# Reading an antibody interface with MazF, variant by variant

The starting design is an antibody Fv whose VH and VL loops sit across strands and loops of MazF, a bacterial toxin that cleaves mRNA. Every structure and binding outcome here is computed, and none is measured.

Target sequence: MRGSLITVAIRGDFGKPRPALVIQANQFSEHTSITVLPITSTLIAAPLLRVTIEPNSENGLLKPSQVMIDKIVTVRCDKISSIFGYIHTDEMIQIERCLAVFLGIVK

Starting design: VH: QVQLVQSGAEVKKPGASVKVSCKGSGYDFKRYSIHWVRQAPGQRLEWIGEIIPELGTAKYNQKFKGRVTLTVDISASTAYMELSSLRSEDTAVYYCARQPYDQVRELDIWGQGTLVTVSS VL: DVVMTQSPLSLPVTPGEPASISCRSSQSLLHWDGSNQLNWYLQKPGQSPQLLIYGASDRASGVPDRFSGSGSGTDFTLKISRVEAEDVGVYYCMQDLEDPLTFGQGTKVEIK

Here is the predicted structure of the unmutated complex.
Amino acid sequence: MRGSLITVAIRGDFGKPRPALVIQANQFSEHTSITVLPITSTLIAAPLLRVTIEPNSENGLLKPSQVMIDKIVTVRCDKISSIFGYIHTDEMIQIERCLAVFLGIVK
Amino acid sequence: QVQLVQSGAEVKKPGASVKVSCKGSGYDFKRYSIHWVRQAPGQRLEWIGEIIPELGTAKYNQKFKGRVTLTVDISASTAYMELSSLRSEDTAVYYCARQPYDQVRELDIWGQGTLVTVSS
Amino acid sequence: DVVMTQSPLSLPVTPGEPASISCRSSQSLLHWDGSNQLNWYLQKPGQSPQLLIYGASDRASGVPDRFSGSGSGTDFTLKISRVEAEDVGVYYCMQDLEDPLTFGQGTKVEIK
């Protein structure tokens, strides 16, 4: 479900599990793969490429974290966990704006 | 209280197998991977492998591949390490430790350790 | 395998004085997400290891601020600004960039 947080194993991480944000539209939920943005607890100052999310009970994050706008990845559905949390609507809007800029959809 | 509690000490003969358990409590067991690390007398810590409970996958130090099997029972919040074809050099304290899912593998909570002695 | 080398291997200290432990890796520990994949653990006598520092410089929960980590790439340092009696034990660095995870030899800190 779009806006949910899951754990994924990404090929370039040597199989290390990490949290990720589902950005795939719900109308494609029956697809055999899922498109996500990885999340990291390594915080940097890159406001168009990183969106900072503070941990809370709704999102289920354990540490202050950043959604990585420039690291969009598609993984197989058998490589993901169950949903452990959800991103707040205000944060989701910010992430979507950063994505649109990054992808060159808006100016 | 967040903790990992391991099974008790074992004495084994060469060629036997040992299975060590590691029970987690006080936290959401499936949100963390479980690592196994051993320490032989006078030696540095040595990583054995990692199991990721919700994905059901395990990764092994190549040194132990073929002799070690990591498993998990999520409903019991318990991880297991089985080491077969034991040798005297496998005498060590075996630890389990948890890692929150993140690219940095901070082993933030460790079990108390299980002494496995291999002797004739 | 990434080789982790600590120095010194033995560090006698007087309480109240600073201590510094060096850790060098055989290759850069910088991850593509910008993190340094280096952790520090303390194993007190008769106990399991406990996490002190992760990501080279971030203190684990409950770790006093007299402990600090620094460094990047291949060279890392753990500092204790004022050693206390409870700080004795063996300190290990560990890299978590590549499998297998590998530890340094340990640095035994003891009161002289």
């Amino acid at each position: 479900m779009r806006g949910s947080l899951i754990t994924v194993a990404i090929r370039g991480d040597f199989g290390k599990p990490r949290p990720a944000l589902v950005i795939q539209a719900n109308q494609f939920s029956e697809h055999t793969s899922i498109t996500v943005l990885p999340i990291t607890s390594t915080l940097i100052a890159a406001p168009l490429l990183r969106v900072t999310i503070e941990p809370n009970s709704e999102n289920g994050l354990l540490k202050p974290s950043q959604v990585m706008i420039d690291k969009i990845v598609t993984v197989r559905c058998d490589k993901i966990s169950s949903i452990f949390g959800y991103i707040h609507t205000d944060e989701m809007i910010q992430i979507e704006r950063c994505l649109a800029v990054f992808l060159g959809i808006v100016k | 209280q967040v903790q990992l509690v391991q099974s008790g000490a074992e004495v084994k003969k060469p060629g036997a197998s040992v299975k060590v358990s590691c029970k987690g409590s006080g936290y959401d067991f499936k949100r963390y991977s479980i690592h196994w690390v051993r320490q032989a007398p006078g030696q540095r810590l040595e990583w054995i492998g990692e199991i990721i409970p919700e994905l059901g996958t395990a990764k092994y130090n190549q040194k132990f591949k073929g002799r070690v099997t990591l498993t998990v029972d999520i409903s019991a919040s318990t991880a297991y390490m089985e080491l077969s074809s034991l040798r005297s050099e496998d005498t060590a304290v075996y630890y389990c430790a948890r890692q929150p899912y993140d690219q940095v593998r901070e082993l933030d909570i460790w079990g108390q350790g299980t002494l496995v002695t291999v002797s004739s | 395998d990434v080789v982790m080398t600590q120095s010194p291997l033995s560090l006698p200290v007087t309480p109240g004085e600073p201590a510094s432990i060096s850790c060098r890796s055989s290759q850069s520990l910088l991850h593509w997400d910008g993190s340094n994949q280096l952790n520090w653990y303390l194993q007190k006598p008769g106990q399991s290891p406990q996490l002190l520092i992760y990501g080279a410089s971030d203190r684990a929960s409950g770790v006093p601020d007299r402990f600090s980590g620094s460094g990047s790439g291949t060279d890392f340092t753990l500092k204790i600004s004022r050693v206390e009696a409870e700080d004795v034990g063996v300190y290990y660095c560990m890299q978590d960039l590549e499998d297998p995870l590998t530890f340094g030899q340990g640095t035994k800190v003891e009161i002289k």

Binder residues carry a VH or VL label, and unlabelled residues belong to MazF. Numbering runs sequentially along each chain rather than following an antibody scheme.

CDR-H2 lies against Pro17 and Ile80, while CDR-H3 reaches Thr7, Lys63 and the stretch from Thr40 to Thr42. CDR-L1 meets Asp13, Arg18 and Met68. Each variant is built on, and compared with, the best design so far: the incumbent.

## 1. VH I52Y and Q103N

VH Ile52 rests on Pro17, and VH Gln103 hydrogen-bonds to Lys16, Thr40 and Thr42. Would these changes hurt how the binder sticks to MazF?

Prediction: No, they should help, and this variant becomes the incumbent. VH Tyr52 stays on Pro17, while VH Asn103 adds hydrogen bonds to Ser41. The shorter amide may fit this hydroxyl-rich stretch better, though the changes are not tested separately.

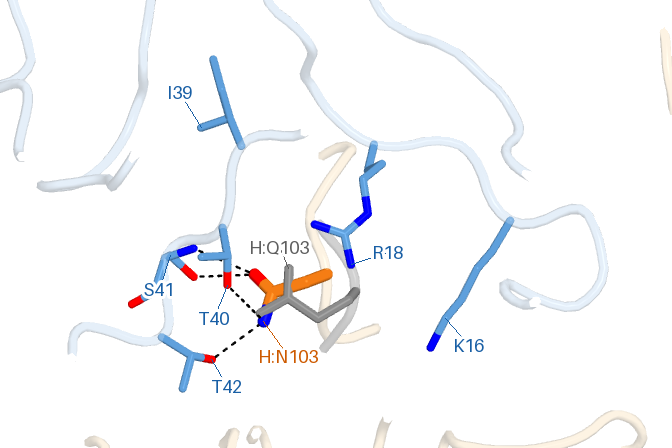
VH Q103N beside Thr40, Ser41 and Thr42, with the old side chain gray, the new one orange and target residues blue. In every panel, a dashed line is a polar contact in that particular model; the text follows the consensus of the predictions, so the two can differ.

## 2. VH Y32F and Y101F, VL S35Y and E98Q

VH Tyr32 touches Leu62, VH Tyr101 covers Thr7 and Pro17, VL Ser35 meets Thr42, and VL Glu98 lies against Phe14. Is this variant an improvement or a regression?

Prediction: A large regression. VH Phe101 shifts from Pro17 toward Pro19 and Phe84, while the other new residues keep their partners. The missing hydroxyls or the bulk at VL 35 could be responsible.

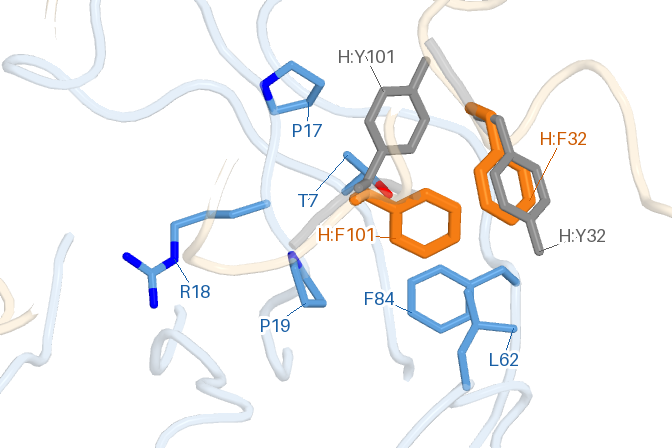
VH Y101F and Y32F near Thr7, Pro17, Pro19, Leu62 and Phe84.

## 3. VH E54S, VL S35N

VH Glu54 touches Ser81 and hydrogen-bonds to Ser82, and VL Ser35 sits against Thr42. True or false: these changes make a weaker binder.

Prediction: True, modelled binding weakens. VH Ser54 no longer reaches Ser82. VL Asn35 keeps Thr42, but its neighbors lose hydrogen bonds to Arg50 and Lys16, so a disturbed CDR-L1 may contribute.

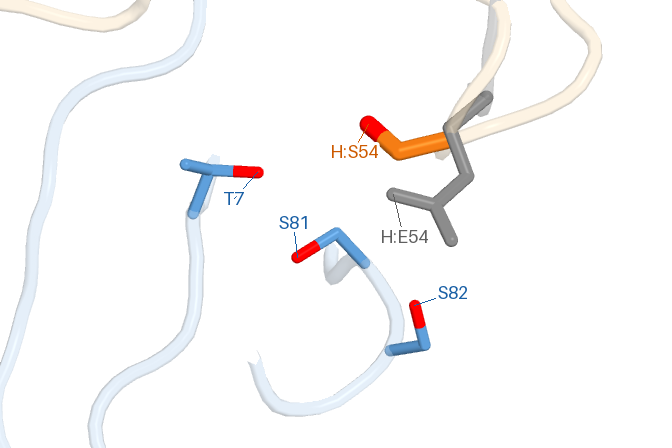
VH E54S beside Ser81 and Ser82.

## 4. VH K30Q, VL L97M

VH Lys30 only grazes Ser82, as VL Leu97 does Phe14. Does changing them weaken the interaction?

Prediction: No, it should be essentially unaffected, and the incumbent stays. VH Gln30 has no lasting contact and VL Met97 still just brushes Phe14. Both positions seem peripheral.

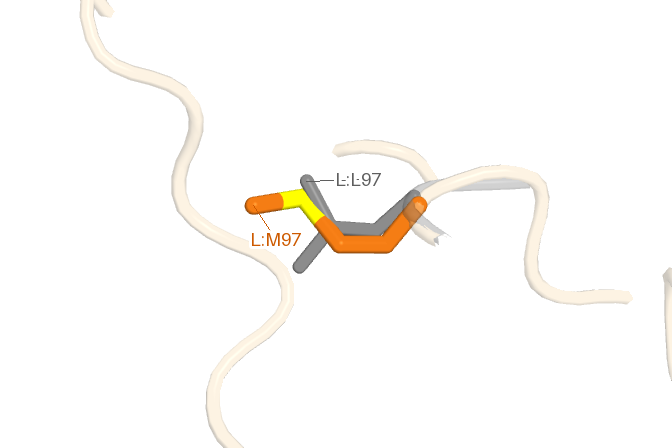
VL L97M, with no target residue close enough to draw.

## 5. VH Y52I, VL L97V

VH Tyr52 leans on Pro17, and VL Leu97 skims Phe14. Would these smaller side chains hurt binding?

Prediction: No, likely no real effect, so neither is carried forward. VH Ile52 and VL Val97 keep the same partners. The nonpolar ring of Pro17 appears to accept either an aromatic or an aliphatic neighbor.

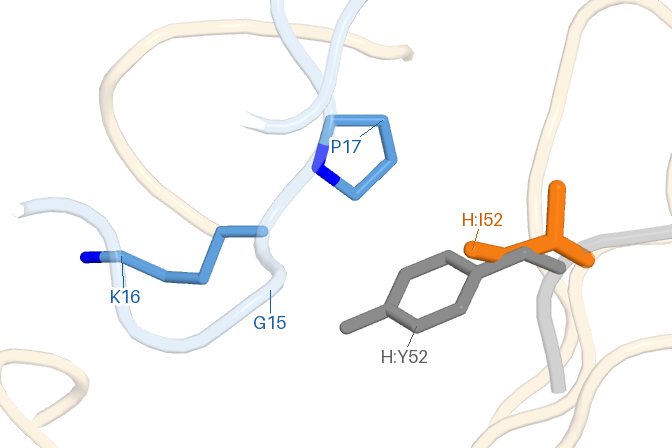
VH Y52I beside Gly15, Lys16 and Pro17.

## 6. VH Y52H and Y101D, VL S35Q and Y54F

Both VH tyrosines contact Pro17, with VH Tyr101 also on Thr7. VL Ser35 meets Thr42, and VL Tyr54 grazes Lys63. Does this set improve on the incumbent or regress?

Prediction: It regresses sharply. VH Asp101 hydrogen-bonds to Thr7 but leaves Pro17, and a charge in place of a ring is probably costly here. VL Gln35 gains a hydrogen bond to Thr42 as VH Asn103 loses its own, suggesting competition.

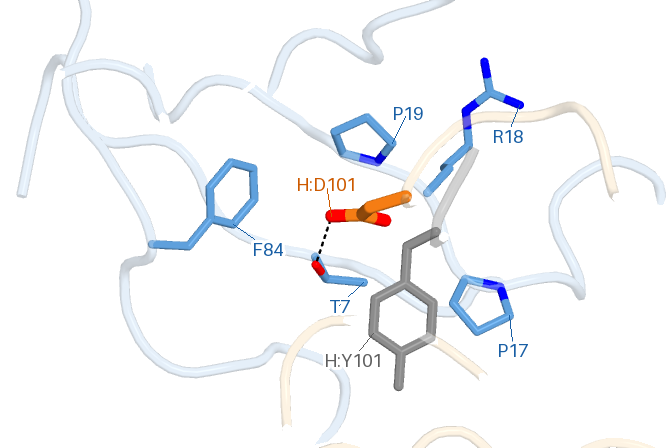
VH Y101D near Thr7, Pro17 and Pro19.

## 7. VH L55D, VL W32L

VH Leu55 nestles against Pro17, Ile80 and Ser81. VL Trp32 hydrogen-bonds to Asp13 and spans Arg18, Pro38, Met68 and Lys71. True or false: replacing them weakens binding.

Prediction: True, binding is expected to be far weaker. VH Asp55 has no stable contact, and VL Leu32 only brushes Lys71. Each chain gives up a packed patch, which likely explains the drop, though their shares are unknown.

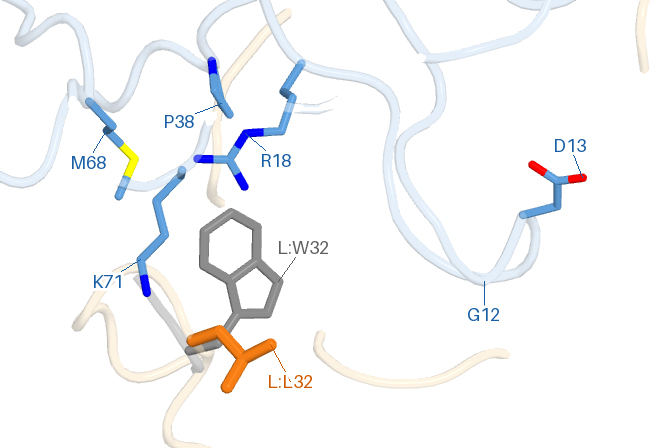
VL W32L among Asp13, Arg18, Pro38, Met68 and Lys71.

## 8. VH E54A and L55F, VL G34E and P100L

VH Glu54 bonds to Ser82, and VH Leu55 contacts Pro17, Ile80 and Ser81. VL Gly34 skims Thr42, while VL Pro100 has no steady partner. Do these changes weaken the interaction?

Prediction: No, the modelled interaction tightens, and all of them enter the incumbent. VH Phe55 reaches Thr7 and Lys79 as well as Pro17 and Ile80, while VH Ala54 gives up Ser82. The new VL residues hardly engage MazF. Broader packing may help, but no single change can take the credit.

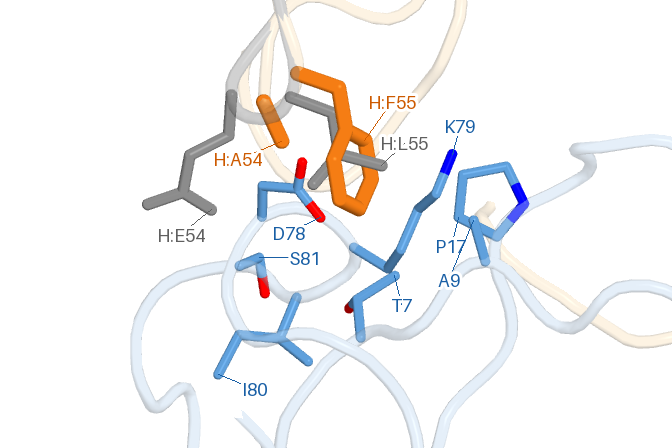
VH L55F and E54A near Thr7, Pro17, Lys79, Ile80 and Ser81.

## 9. VH Y52I, VL H31K

VH Tyr52 sits on Pro17, and VL His31 hydrogen-bonds to Asp13. Would this pair of changes hurt binding?

Prediction: No, it should help, and both are carried forward. VL Lys31 forms a salt bridge with Asp13 despite the nearby positive charge of Arg18, and VH Ile52 keeps Pro17. Since variant 5 includes VH Y52I to little effect, the salt bridge is the likelier cause.

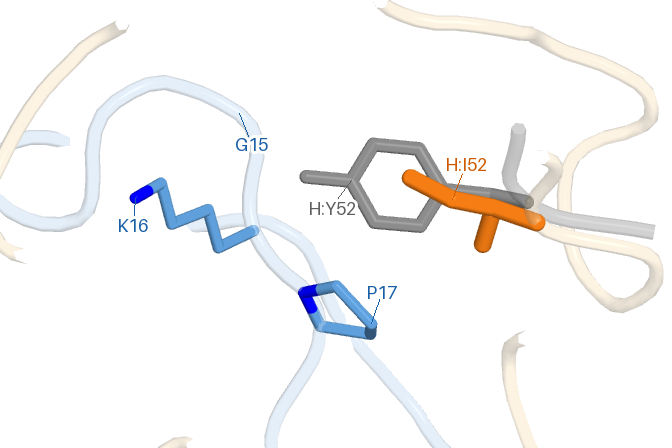
VH Y52I next to Gly15, Lys16 and Pro17.

## 10. VH A54K, VL K31H

VH Ala54 grazes Ser81, and VL Lys31 pairs with Asp13. For binding, is this an improvement or a regression?

Prediction: A large computed regression. VL His31 trades the salt bridge for a hydrogen bond. VH Lys54 settles on Ser81, and neighboring VH Phe55 loses Thr7, Val8 and Ala9. Either loss could matter.

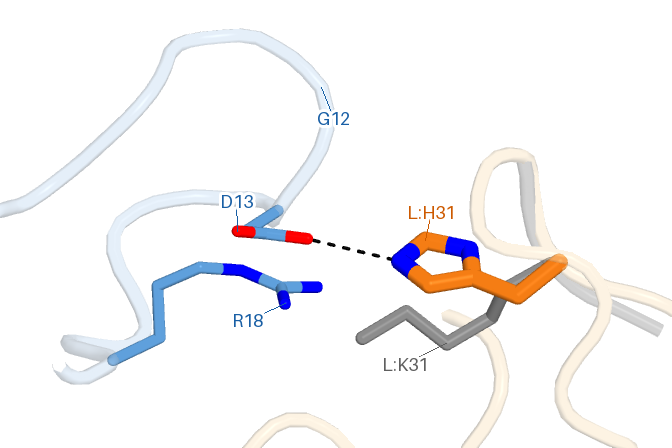
VL K31H beside Gly12, Asp13 and Arg18.

## 11. VH F55G and E106D

VH Phe55 covers Thr7, Val8, Ala9, Pro17 and Ile80, while VH Glu106 forms a salt bridge with Lys63. True or false: these changes make a weaker binder.

Prediction: True, it is expected to be far weaker. No reliable pose emerges, so there are no new contacts to read. Glycine plausibly leaves a nonpolar patch bare, and the shorter aspartate may struggle to reach Lys63.

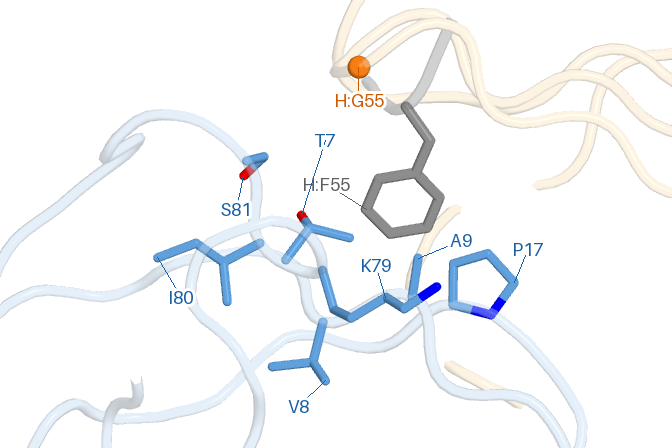
VH F55G with Thr7, Val8, Ala9, Pro17 and Ile80.

## 12. VH Y101W and D102Y, VL K31N and E34G

VH Tyr101 rests on Thr7 and Pro17, and VH Asp102 bonds to Ser41 and Lys63. VL Lys31 pairs with Asp13, while VL Glu34 skims Thr42 and Ile44. Does this set weaken the interaction?

Prediction: Yes, the modelled interaction weakens. VH Trp101 keeps its partners, and VH Tyr102 packs widely, hydrogen-bonding to Leu62 and Ser65. But VH Tyr102 and VL Asn31 cannot form salt bridges, and the added contact apparently fails to compensate.

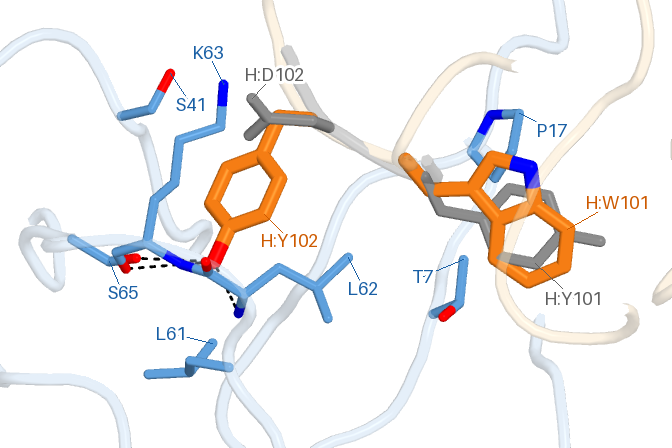
VH D102Y and Y101W near Thr7, Pro17, Ser41, Leu62, Lys63 and Ser65.

## 13. VH F55L, VL E34G, L97V and L101P

VH Phe55 spans the patch between Thr7 and Ile80. VL Glu34 and VL Leu97 only skim MazF, and VL Leu101 has no lasting contact. Would these changes hurt binding?

Prediction: No, likely no real effect, and the incumbent stands. VH Leu55 holds Pro17, Ile80 and Ser81, while the VL positions remain marginal. Leucine seems to provide enough nonpolar cover, which cautions against crediting phenylalanine alone for variant 8.

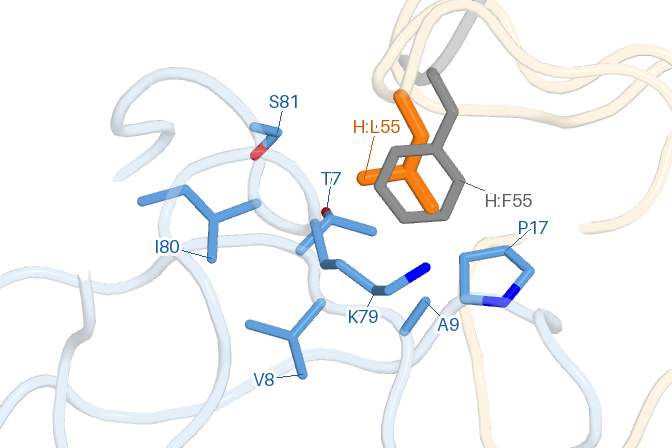
VH F55L among Thr7, Ala9, Pro17, Ile80 and Ser81.

## 14. VL Y54G and L97V

The framework residue VL Tyr54 brushes Lys63, and VL Leu97 grazes Phe14 and Lys16. Is trimming them an improvement or a regression?

Prediction: Neither; the variant performs on par and is not kept. VL Gly54 loses touch with MazF, and VL Val97 stays at the fringe. Such glancing contacts probably contribute little.

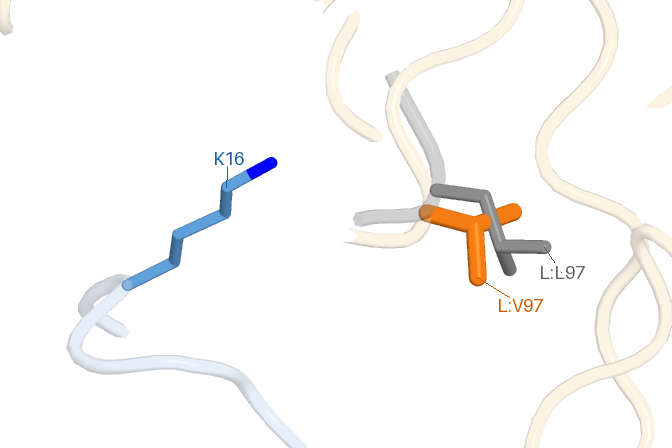
VL L97V near Lys16.

## 15. VH S33N and Y101F

VH Ser33 just reaches Pro17, and VH Tyr101 lies on Thr7 and Pro17. True or false: this pair weakens binding.

Prediction: True, computed binding is weaker. Both new residues keep the old partners, so their own contacts do not explain it. Indirect shifts may matter: VH Phe55 loses Thr7, and VL Asp96 loses a backbone hydrogen bond to Lys16.

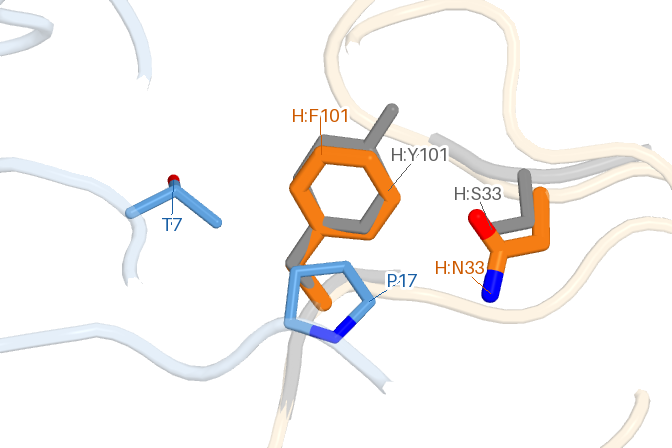
VH Y101F and S33N beside Thr7 and Pro17.

## 16. VH R105K, VL S35T

VH Arg105 lies against Lys16 despite their like charges, and VL Ser35 touches Thr42. Do these changes weaken the interaction?

Prediction: Yes, they are expected to weaken it. VH Lys105 still meets Lys16, but VL Thr35 only grazes Thr40 and Thr42, and VL Glu98 loses a backbone hydrogen bond to Lys16. Exact shape may count here as well as chemical class.

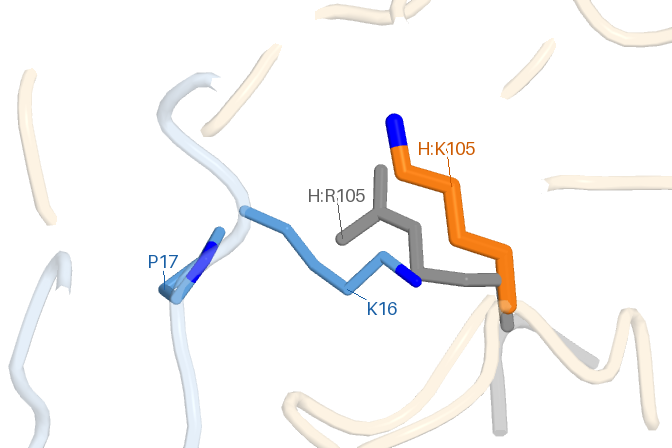
VH R105K beside Lys16 and Pro17.

## 17. VH N103H and R105S

VH Asn103 hydrogen-bonds to Thr40, Ser41 and Thr42, and VH Arg105 flanks Lys16. Would replacing them hurt binding?

Prediction: Yes, it is predicted to hurt. VH His103 touches Ser41 but hydrogen-bonds only to Thr42, and VH Ser105 scarcely reaches Lys16. A thinner polar network and lost packing are both plausible causes.

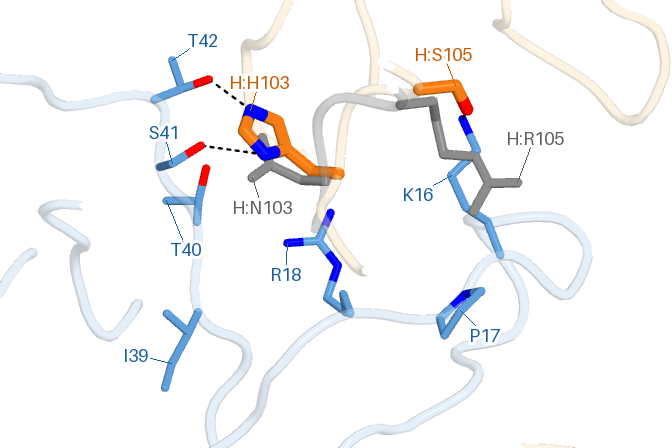
VH N103H and R105S near Lys16, Thr40, Ser41 and Thr42.

## 18. VH S33N and D102S

VH Ser33 skims Pro17, while VH Asp102 hydrogen-bonds to Ser41 and forms a salt bridge with Lys63. Is this variant an improvement or a regression?

Prediction: A large regression. VH Asn33 still skims Pro17, and VH Ser102 makes only faint contacts. Losing the carboxylate is a likely cause, although VH S33N also appears in variant 15 and may share the blame.

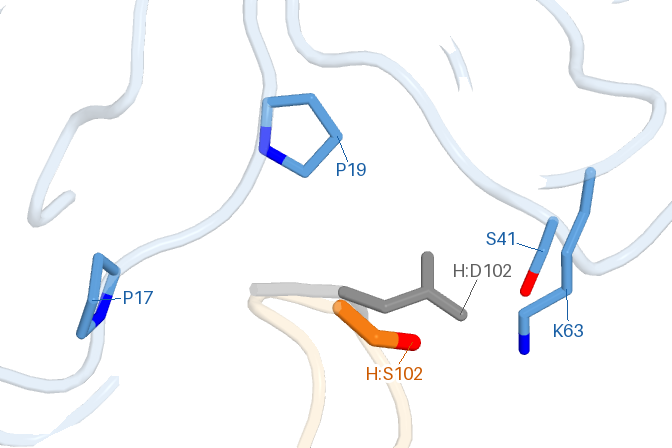
VH D102S among Pro17, Pro19, Ser41 and Lys63.

## What MazF wants from a binder

The best design is variant 9, predicted to bind far better than the start. It carries VH E54A, L55F and Q103N with VL H31K, G34E and P100L, and VH 52 is back to isoleucine.

Final design: VH: QVQLVQSGAEVKKPGASVKVSCKGSGYDFKRYSIHWVRQAPGQRLEWIGEIIPAFGTAKYNQKFKGRVTLTVDISASTAYMELSSLRSEDTAVYYCARQPYDNVRELDIWGQGTLVTVSS VL: DVVMTQSPLSLPVTPGEPASISCRSSQSLLKWDESNQLNWYLQKPGQSPQLLIYGASDRASGVPDRFSGSGSGTDFTLKISRVEAEDVGVYYCMQDLEDLLTFGQGTKVEIK

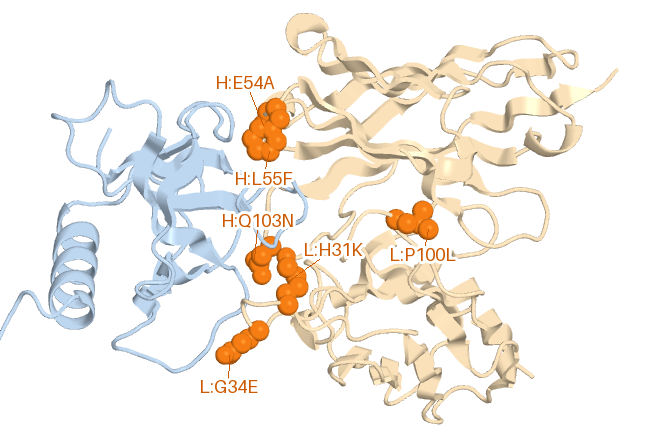
The final complex, with MazF pale blue, the binder pale orange and side chains that differ from the start as orange spheres.

Because the changes come in groups, the preference at each position is an inference. The predictions favor nonpolar cover around Pro17 and Ile80: phenylalanine or leucine at VH 55, isoleucine or tyrosine at VH 52, and tyrosine at VH 101. They also favor a broad tryptophan ring at VL 32, against Pro38, Met68 and Lys71.

Around these patches, they favor matched polar groups: lysine at VL 31 for Asp13, aspartate at VH 102 and glutamate at VH 106 for Lys63, and asparagine at VH 103 for Thr40 through Thr42. VH Arg105 and the small VL Ser35 look worth keeping, while VH 30, VL 54 and VL 97 appear tolerant.

The predictions disfavor variants that put glycine or aspartate at VH 55, shrink VL Trp32, enlarge VL Ser35, replace VH Tyr101, or give up the salt bridges made by VL Lys31 and VH Asp102.